Side-chain changes in a minibinder against a winged helix-turn-helix regulator

The target was a winged helix-turn-helix transcriptional regulator from Actinomycetes, with this sequence: MLNETLRRLEYHGLVARTVYAESPPRVEYALTGLGRSLLGPIESFGLWAEQHGDAVLAAQAAHEERYG

The starting binder had 83 residues: SKAEEAARIAARLRRYDAASDVPMDEAKRRNADTDLVAGFLLIGRLIAGNGRLPIDGNRVIFDPRRGIITVTPLTPEELAALQ

Here is the predicted structure of the unmutated complex.
């Protein structure tokens, strides 16, 4: 899954892959300009989740108590 | 609001798929949407893990300043420590 995910990001031009012949081997995936455009949305989602995660859990608990 | 922005992003992704206006087989379209979601979640997991996580038997490190994800196989000792 990890390797598949990274190779598919490469296929879509979001990362560029380089393999270094080390022991053990090291593979680097460098974000392209297009790939870096994901960092903004990821940060925004993380901020939303940080700010509202407790409220979401509370709403779930209230729903389960009311209908569960 | 952030919820409205998230909805706009989702709508734009749907319009991207529709705007192709080329009949795409379901596997090809599903791969594109799935790849974006999987990549989003992977990078998010790496950021939440302070830029390093063991994933699928690998040490995965993300340096957001350089924009580099580094993947190295875990040693047998590291694998044993996870079990």
């Amino acid at each position: 899954m990890l390797n598949e995910t990274l190779r598919r990001l490469e296929y879509h031009g979001l990362v560029a892959r380089t393999v270094y012949a080390e022991s053990p081997p090291r593979v680097e995936y460098a974000l392209t300009g297009l790939g870096r455009s994901l960092l903004g949305p990821i940060e925004s989602f993380g901020l939303w989740a940080e700010q509202h995660g407790d409220a979401v859990l509370a709403a779930q608990a209230a729903h389960e108590e009311r209908y569960g | 609001s952030k919820a409205e922005e998230a909805a706009r992003i989702a709508a734009r992704l749907r319009r991207y798929d529709a705007a192709s206006d080329v009949p795409m087989d379901e596997a090809k379209r599903r791969n594109a949407d799935t790849d974006l979601v999987a990549g989003f979640l992977l990078i998010g997991r790496l950021i939440a893990g302070n830029g390093r996580l063991p994933i699928d038997g690998n040490r995965v490190i993300f340096d957001p300043r350089r924009g580099i994800i580094t993947v190295t196989p875990l040693t047998p000792e590291e694998l044993a420590a996870l079990q």

The site had two main parts. The binder's second helix lay against a largely hydrophobic helical surface that included target L2, L6, I42 and F45. Its third strand ran alongside target V27 to L31, pairing through backbone hydrogen bonds. All structures and binding effects here were inferred by computation, not observed. Each mutant was compared with its parent, the best design up to that point.

The first mutant combined D56F and R65Y and was predicted to be very harmful. Binder D56 had hydrogen-bonded to the backbone of target L2, which phenylalanine's side chain cannot do, while R65 had only grazed target R36. Losing that bond was a plausible cause, but the mutant could not be placed reliably, and the two changes could not be separated.

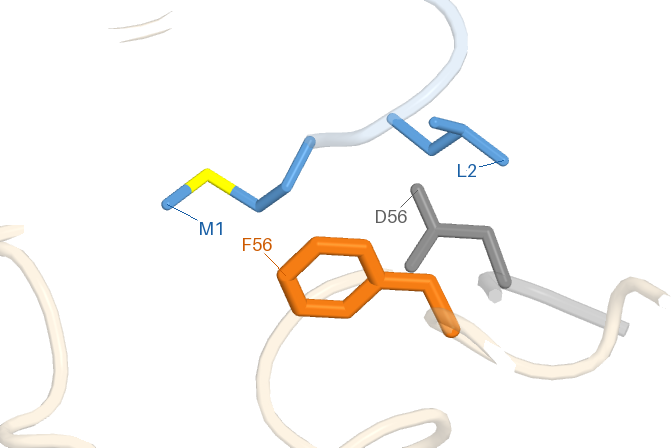
D56F beside target M1 and L2, with the old side chain in gray, the new one in orange and target residues in blue. These views use one predicted model apiece and draw its polar contacts as dashes; the description keeps to bonds found in a majority of the models.

V60I, in the binder's second strand, was predicted to be harmful. Both valine and isoleucine rested against target L2, so the extra carbon found no new partner. The space may have been too tight for it, although the contacts alone did not show this.

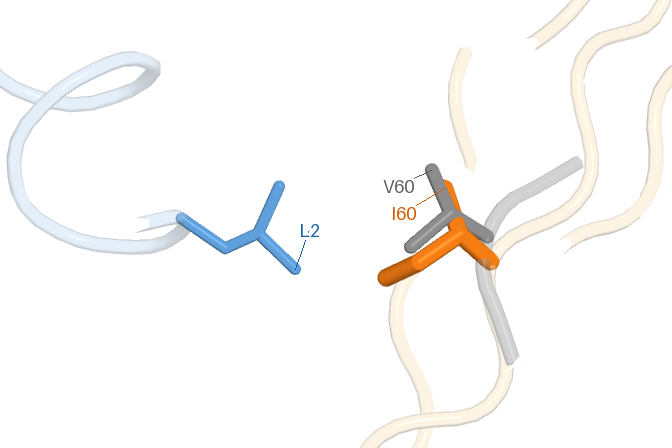
V60I and target L2.

Pairing F40Y with G67N was also predicted to be harmful. In the second helix, F40 had sat against target P41, I42 and F45, whereas tyrosine met L9, L14, L38 and I42 in a shifted pose. N67 kept the backbone bond to target L31 and added contact with L31 and R36, but binder D35 lost its hydrogen bond to target H12, and binder R66 its bond to R36. Either the added hydroxyl or the new side chain at 67 could have displaced the binder.

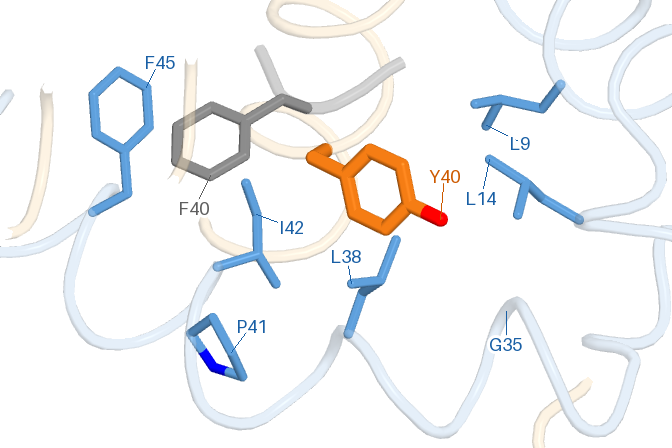
F40Y among target L9, L14, L38, P41, I42 and F45.

I55F, in the first strand, gave a mutant in which the change was predicted to be harmful. The ring touched target L2, as isoleucine had. Binder I47 gained contact with target I42 while binder L42 lost target T5, suggesting that the bulkier residue disturbed nearby packing.

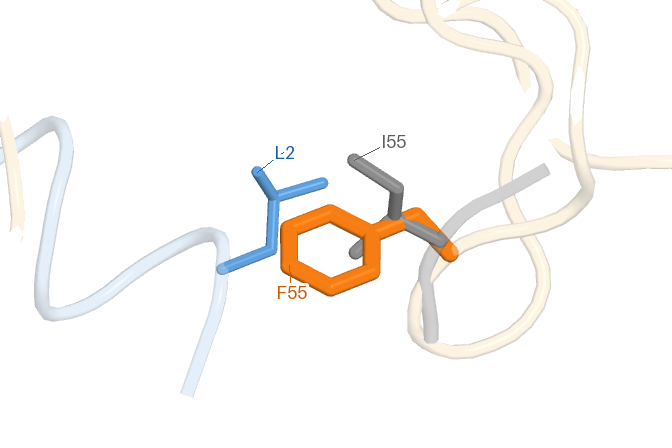
I55F next to target L2.

D17N and L42F together were predicted to be harmful. Position 17, in the first helix, had no lasting target contact in either form. In the second helix, F42 met the same target L2, T5 and L6 as leucine had. A rigid ring may have fitted less well there, but the unchanged contacts left the cause open.

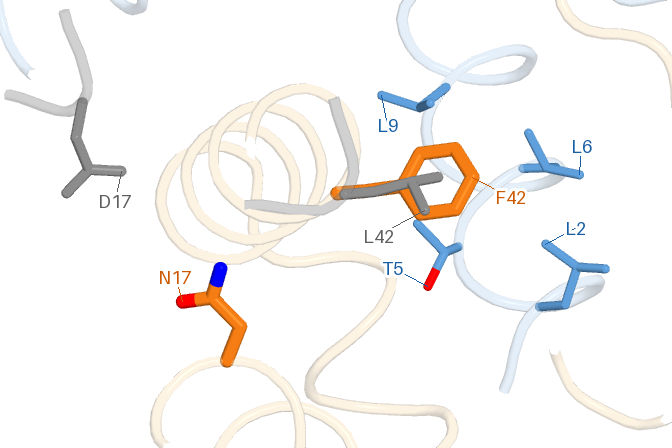
L42F, from the mutant also carrying D17N, with target L2, T5, L6 and L9.

The combination of R66Q and P73V was predicted to be helpful, and it became the parent. Q66 kept the bond to target R36, which used the binder's backbone and so did not need arginine. P73 had leaned on target P24. Valine, which has the backbone NH that proline lacks, instead touched target P25 and formed a backbone bond with it, extending the strand pairing. Binder I9 also reached target A21, E22 and S23. Neither change was tested alone.

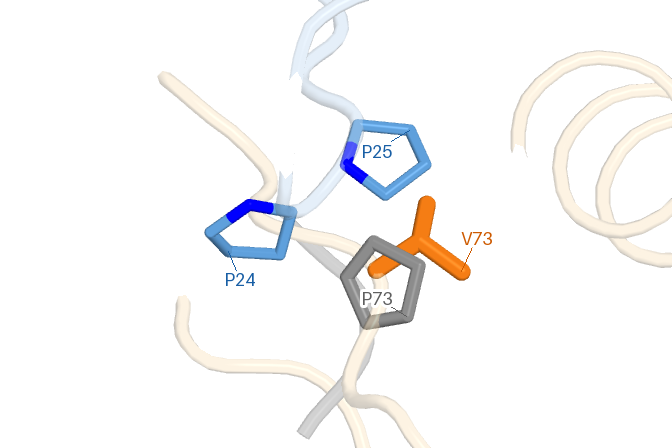
P73V with target P24 and P25.

For I43V, V71A and T75L together, the prediction was very harmful. Binder I43 had contacted target I42, and V71 had touched target L2 and Y29 while bonding to the V27 backbone. T75 had no regular partner. Trimming two hydrophobic side chains may have loosened both parts of the site, but no dependable pose emerged to check this.

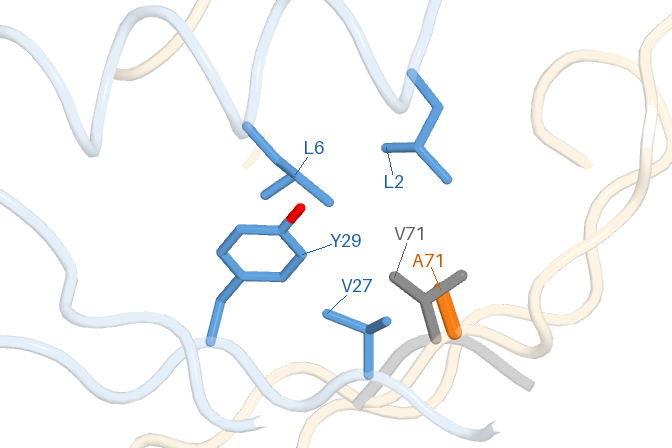
V71A near target L2, L6, V27 and Y29.

The next mutant carried S20A, R30S and the reversion V73P. It was predicted to be helpful and replaced the parent. The pose shifted: S20 had touched target N3 and E4, whereas A20 brushed F45, and position 30 stayed off the target. P73 returned to target P24, giving up the bond to P25, and the binder's I9 contacts disappeared. In exchange, binder R15 reached target G53 and D54, and Y16 reached F45. The gain probably came from this seating of the first helix, which alanine's helix preference and nonpolar character may have encouraged, though no single change could be credited.

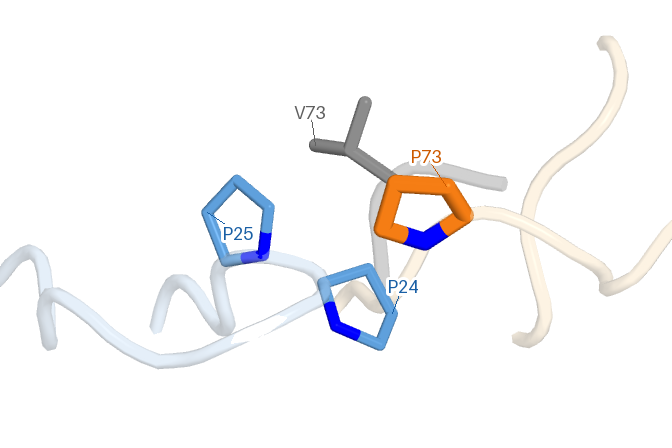
V73P with target P24 and P25.

Q66E was predicted to be harmless, with no real gain, so the parent stayed. The backbone bond to target R36 persisted, and the new negative charge formed no salt bridge with it. Binder A18 lost contact with target V56 at little apparent cost.

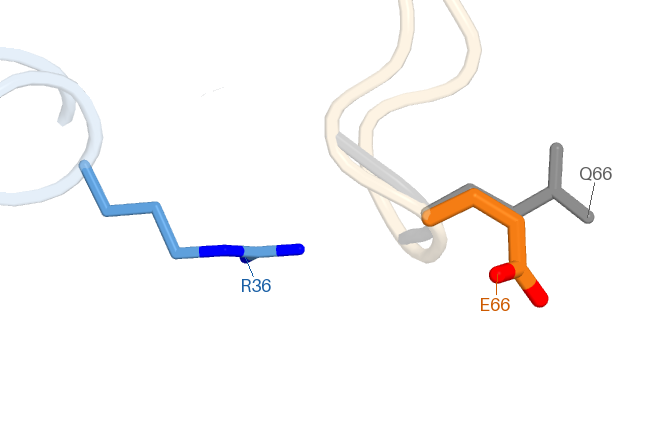
Q66E and target R36.

N31D with I55E was predicted to be severely harmful. Loop position 31 remained away from the target. E55 still touched target L2, but brought a charge to a hydrophobic contact, a likely liability. The pose moved, and new contacts from binder L36 and I47 to target L14 and I42, respectively, came with the loss of those made by binder R15 and Y16.

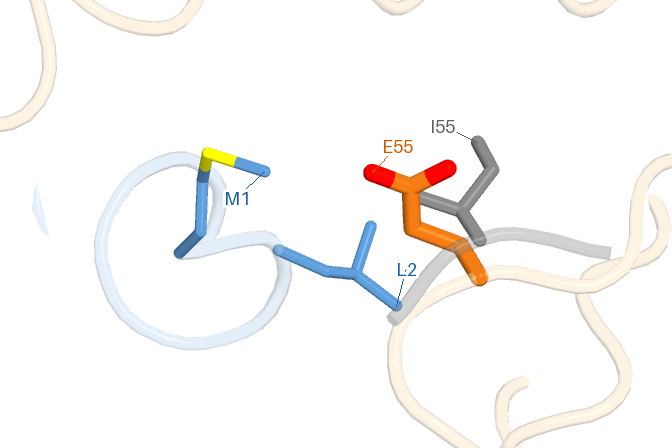
I55E beside target M1 and L2.

The triple change R15L, Y16I and P64D was predicted to be harmful. R15 had lain against target G53 and D54, whereas leucine only skimmed V56. I16 kept target F45 but lost G46, and position 64 stayed at the fringe of target R36. Binder A18 lost target V56 and L57, and A19 lost F45. The shorter side chains seemed less able to hold the first helix down.

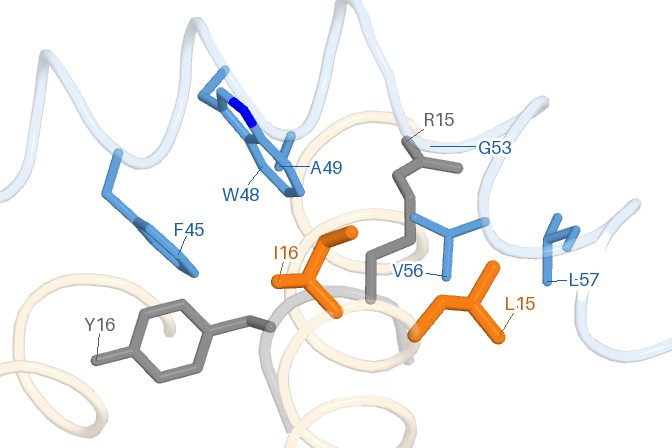
R15L and Y16I, with the old binder overlaid on the new pose, near target F45, W48, A49, G53, V56 and L57.

On its own, G67M was predicted to be very harmful. At the start of the third strand, methionine kept the backbone bond to target L31 and added contact with R36 and L39, while binder I69 gained L31. However, binder R15 lost target G53 and D54, and A18 lost V56. As with the earlier asparagine, new local contacts came with losses elsewhere, suggesting that a side chain here pushed the binder out of position.

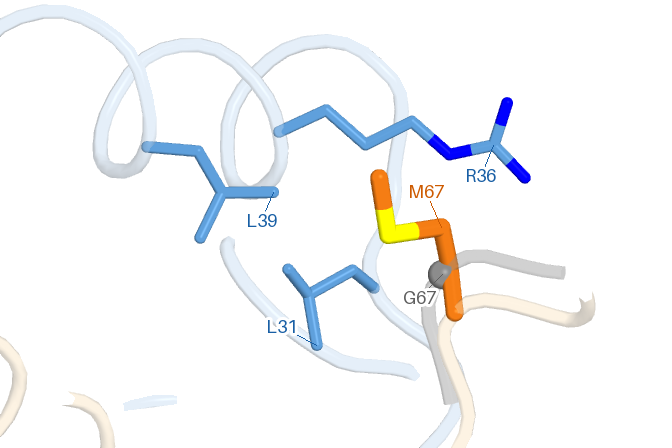
G67M against target L31, R36 and L39.

Combining D33G, L41V and I69S was predicted to be strongly harmful. G33 gave up a light touch on target H12, and the shorter V41 no longer reached target F45. S69 lost the backbone bond to target Y29, while binder Q66 lost its bond to R36 and I68 left E28 and A30. Serine favors strands less than isoleucine does, which may have helped the pairing unravel.

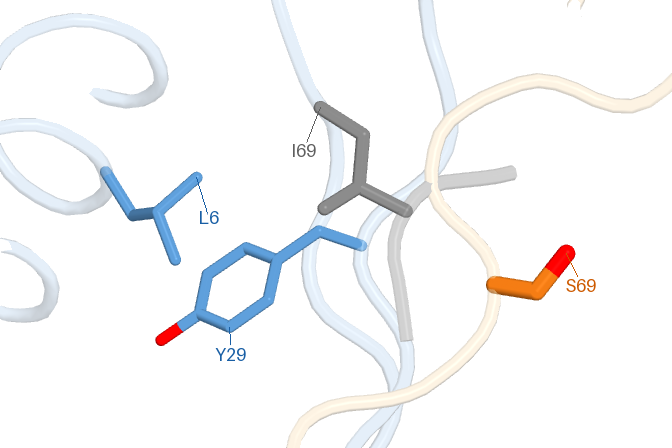
I69S near target L6 and Y29.

P23L was predicted to be very helpful, and this mutant became the parent. Both residues contacted target F45 from the first helix, but leucine offers a larger, more adaptable hydrophobic surface and restores a backbone NH to the helix. Either could explain the gain. Neighboring binder V22 now reached target V56, and the benefit came despite binder D35 approaching the like-charged target E4.

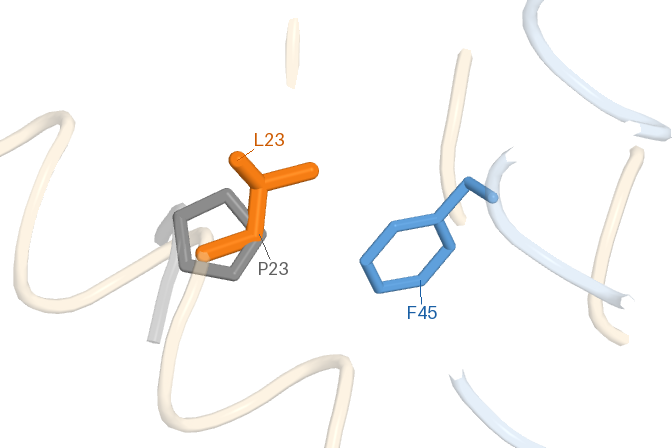
P23L against target F45.

R12H, I69N and V71F were together predicted to be very harmful. Binder H12 kept arginine's contact with target E50 and added a hydrogen bond, and binder D35 moved away from target E4. But N69 lost the backbone bond to target Y29, and F71 lost both the V27 bond and the Y29 contact. Binder F62 and Q66 also let go of target L39 and R36. The failed strand pairing probably outweighed any gains.

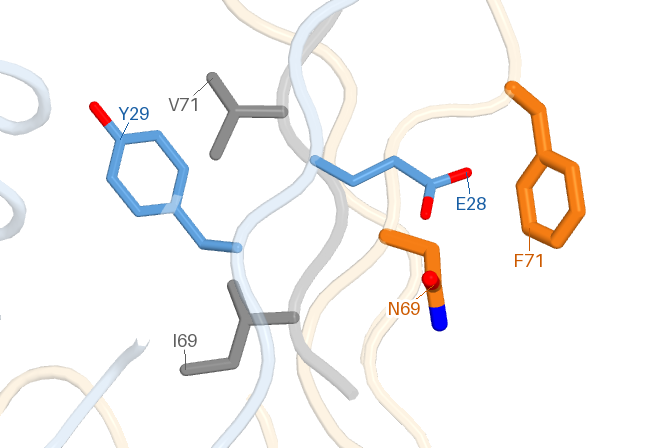
V71F and I69N, with the old binder overlaid on the new pose, near target E28 and Y29.

I68L was predicted to be harmless, but offered no advantage and was not kept. Leucine lay against target E28 and A30 just as isoleucine had, so this strand position appeared to accept either shape.

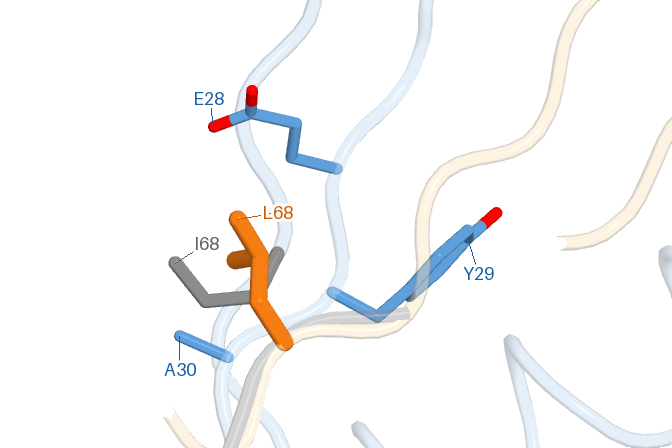
I68L with target E28, Y29 and A30.

The best design overall was the P23L mutant, which also carried S20A, R30S and R66Q. It had a confidently modelled interface and was predicted to be a large improvement on the start. Its sequence was: SKAEEAARIAARLRRYDAAADVLMDEAKRSNADTDLVAGFLLIGRLIAGNGRLPIDGNRVIFDPRQGIITVTPLTPEELAALQ

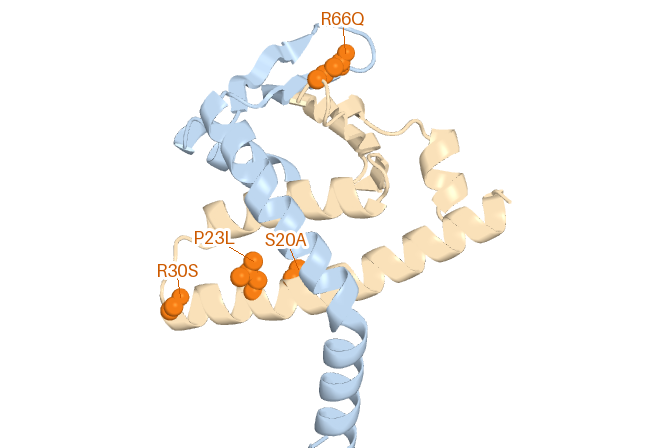
The final complex, with the target in pale blue, the binder in pale orange and side chains that differ from the start as orange spheres.

For this target, the predictions favor covering F45 and the nearby helical surface with the binder's first two helices. In the best design, binder Y16, A19, L23, F40 and L41 gathered around target F45, with leucine clearly preferred to proline at 23. Binder A18 and V22 met target V56, while the long, positive R15 formed salt bridges with target E50 and D54. Around target L2, the predictions favor aliphatic residues of the original size at binder 42, 55 and 60, with D56 bonding to the target backbone.

They also favor intact pairing with target V27 to L31, using glycine at binder 67 and the beta-branched, hydrophobic I69 and V71. Binder 66 and 68 allowed some variation. The things to avoid, as far as mutants with several changes can show, are extra bulk or charge beside target L2, a side chain at 67, polar residues at 69, and a smaller or much larger residue at 71.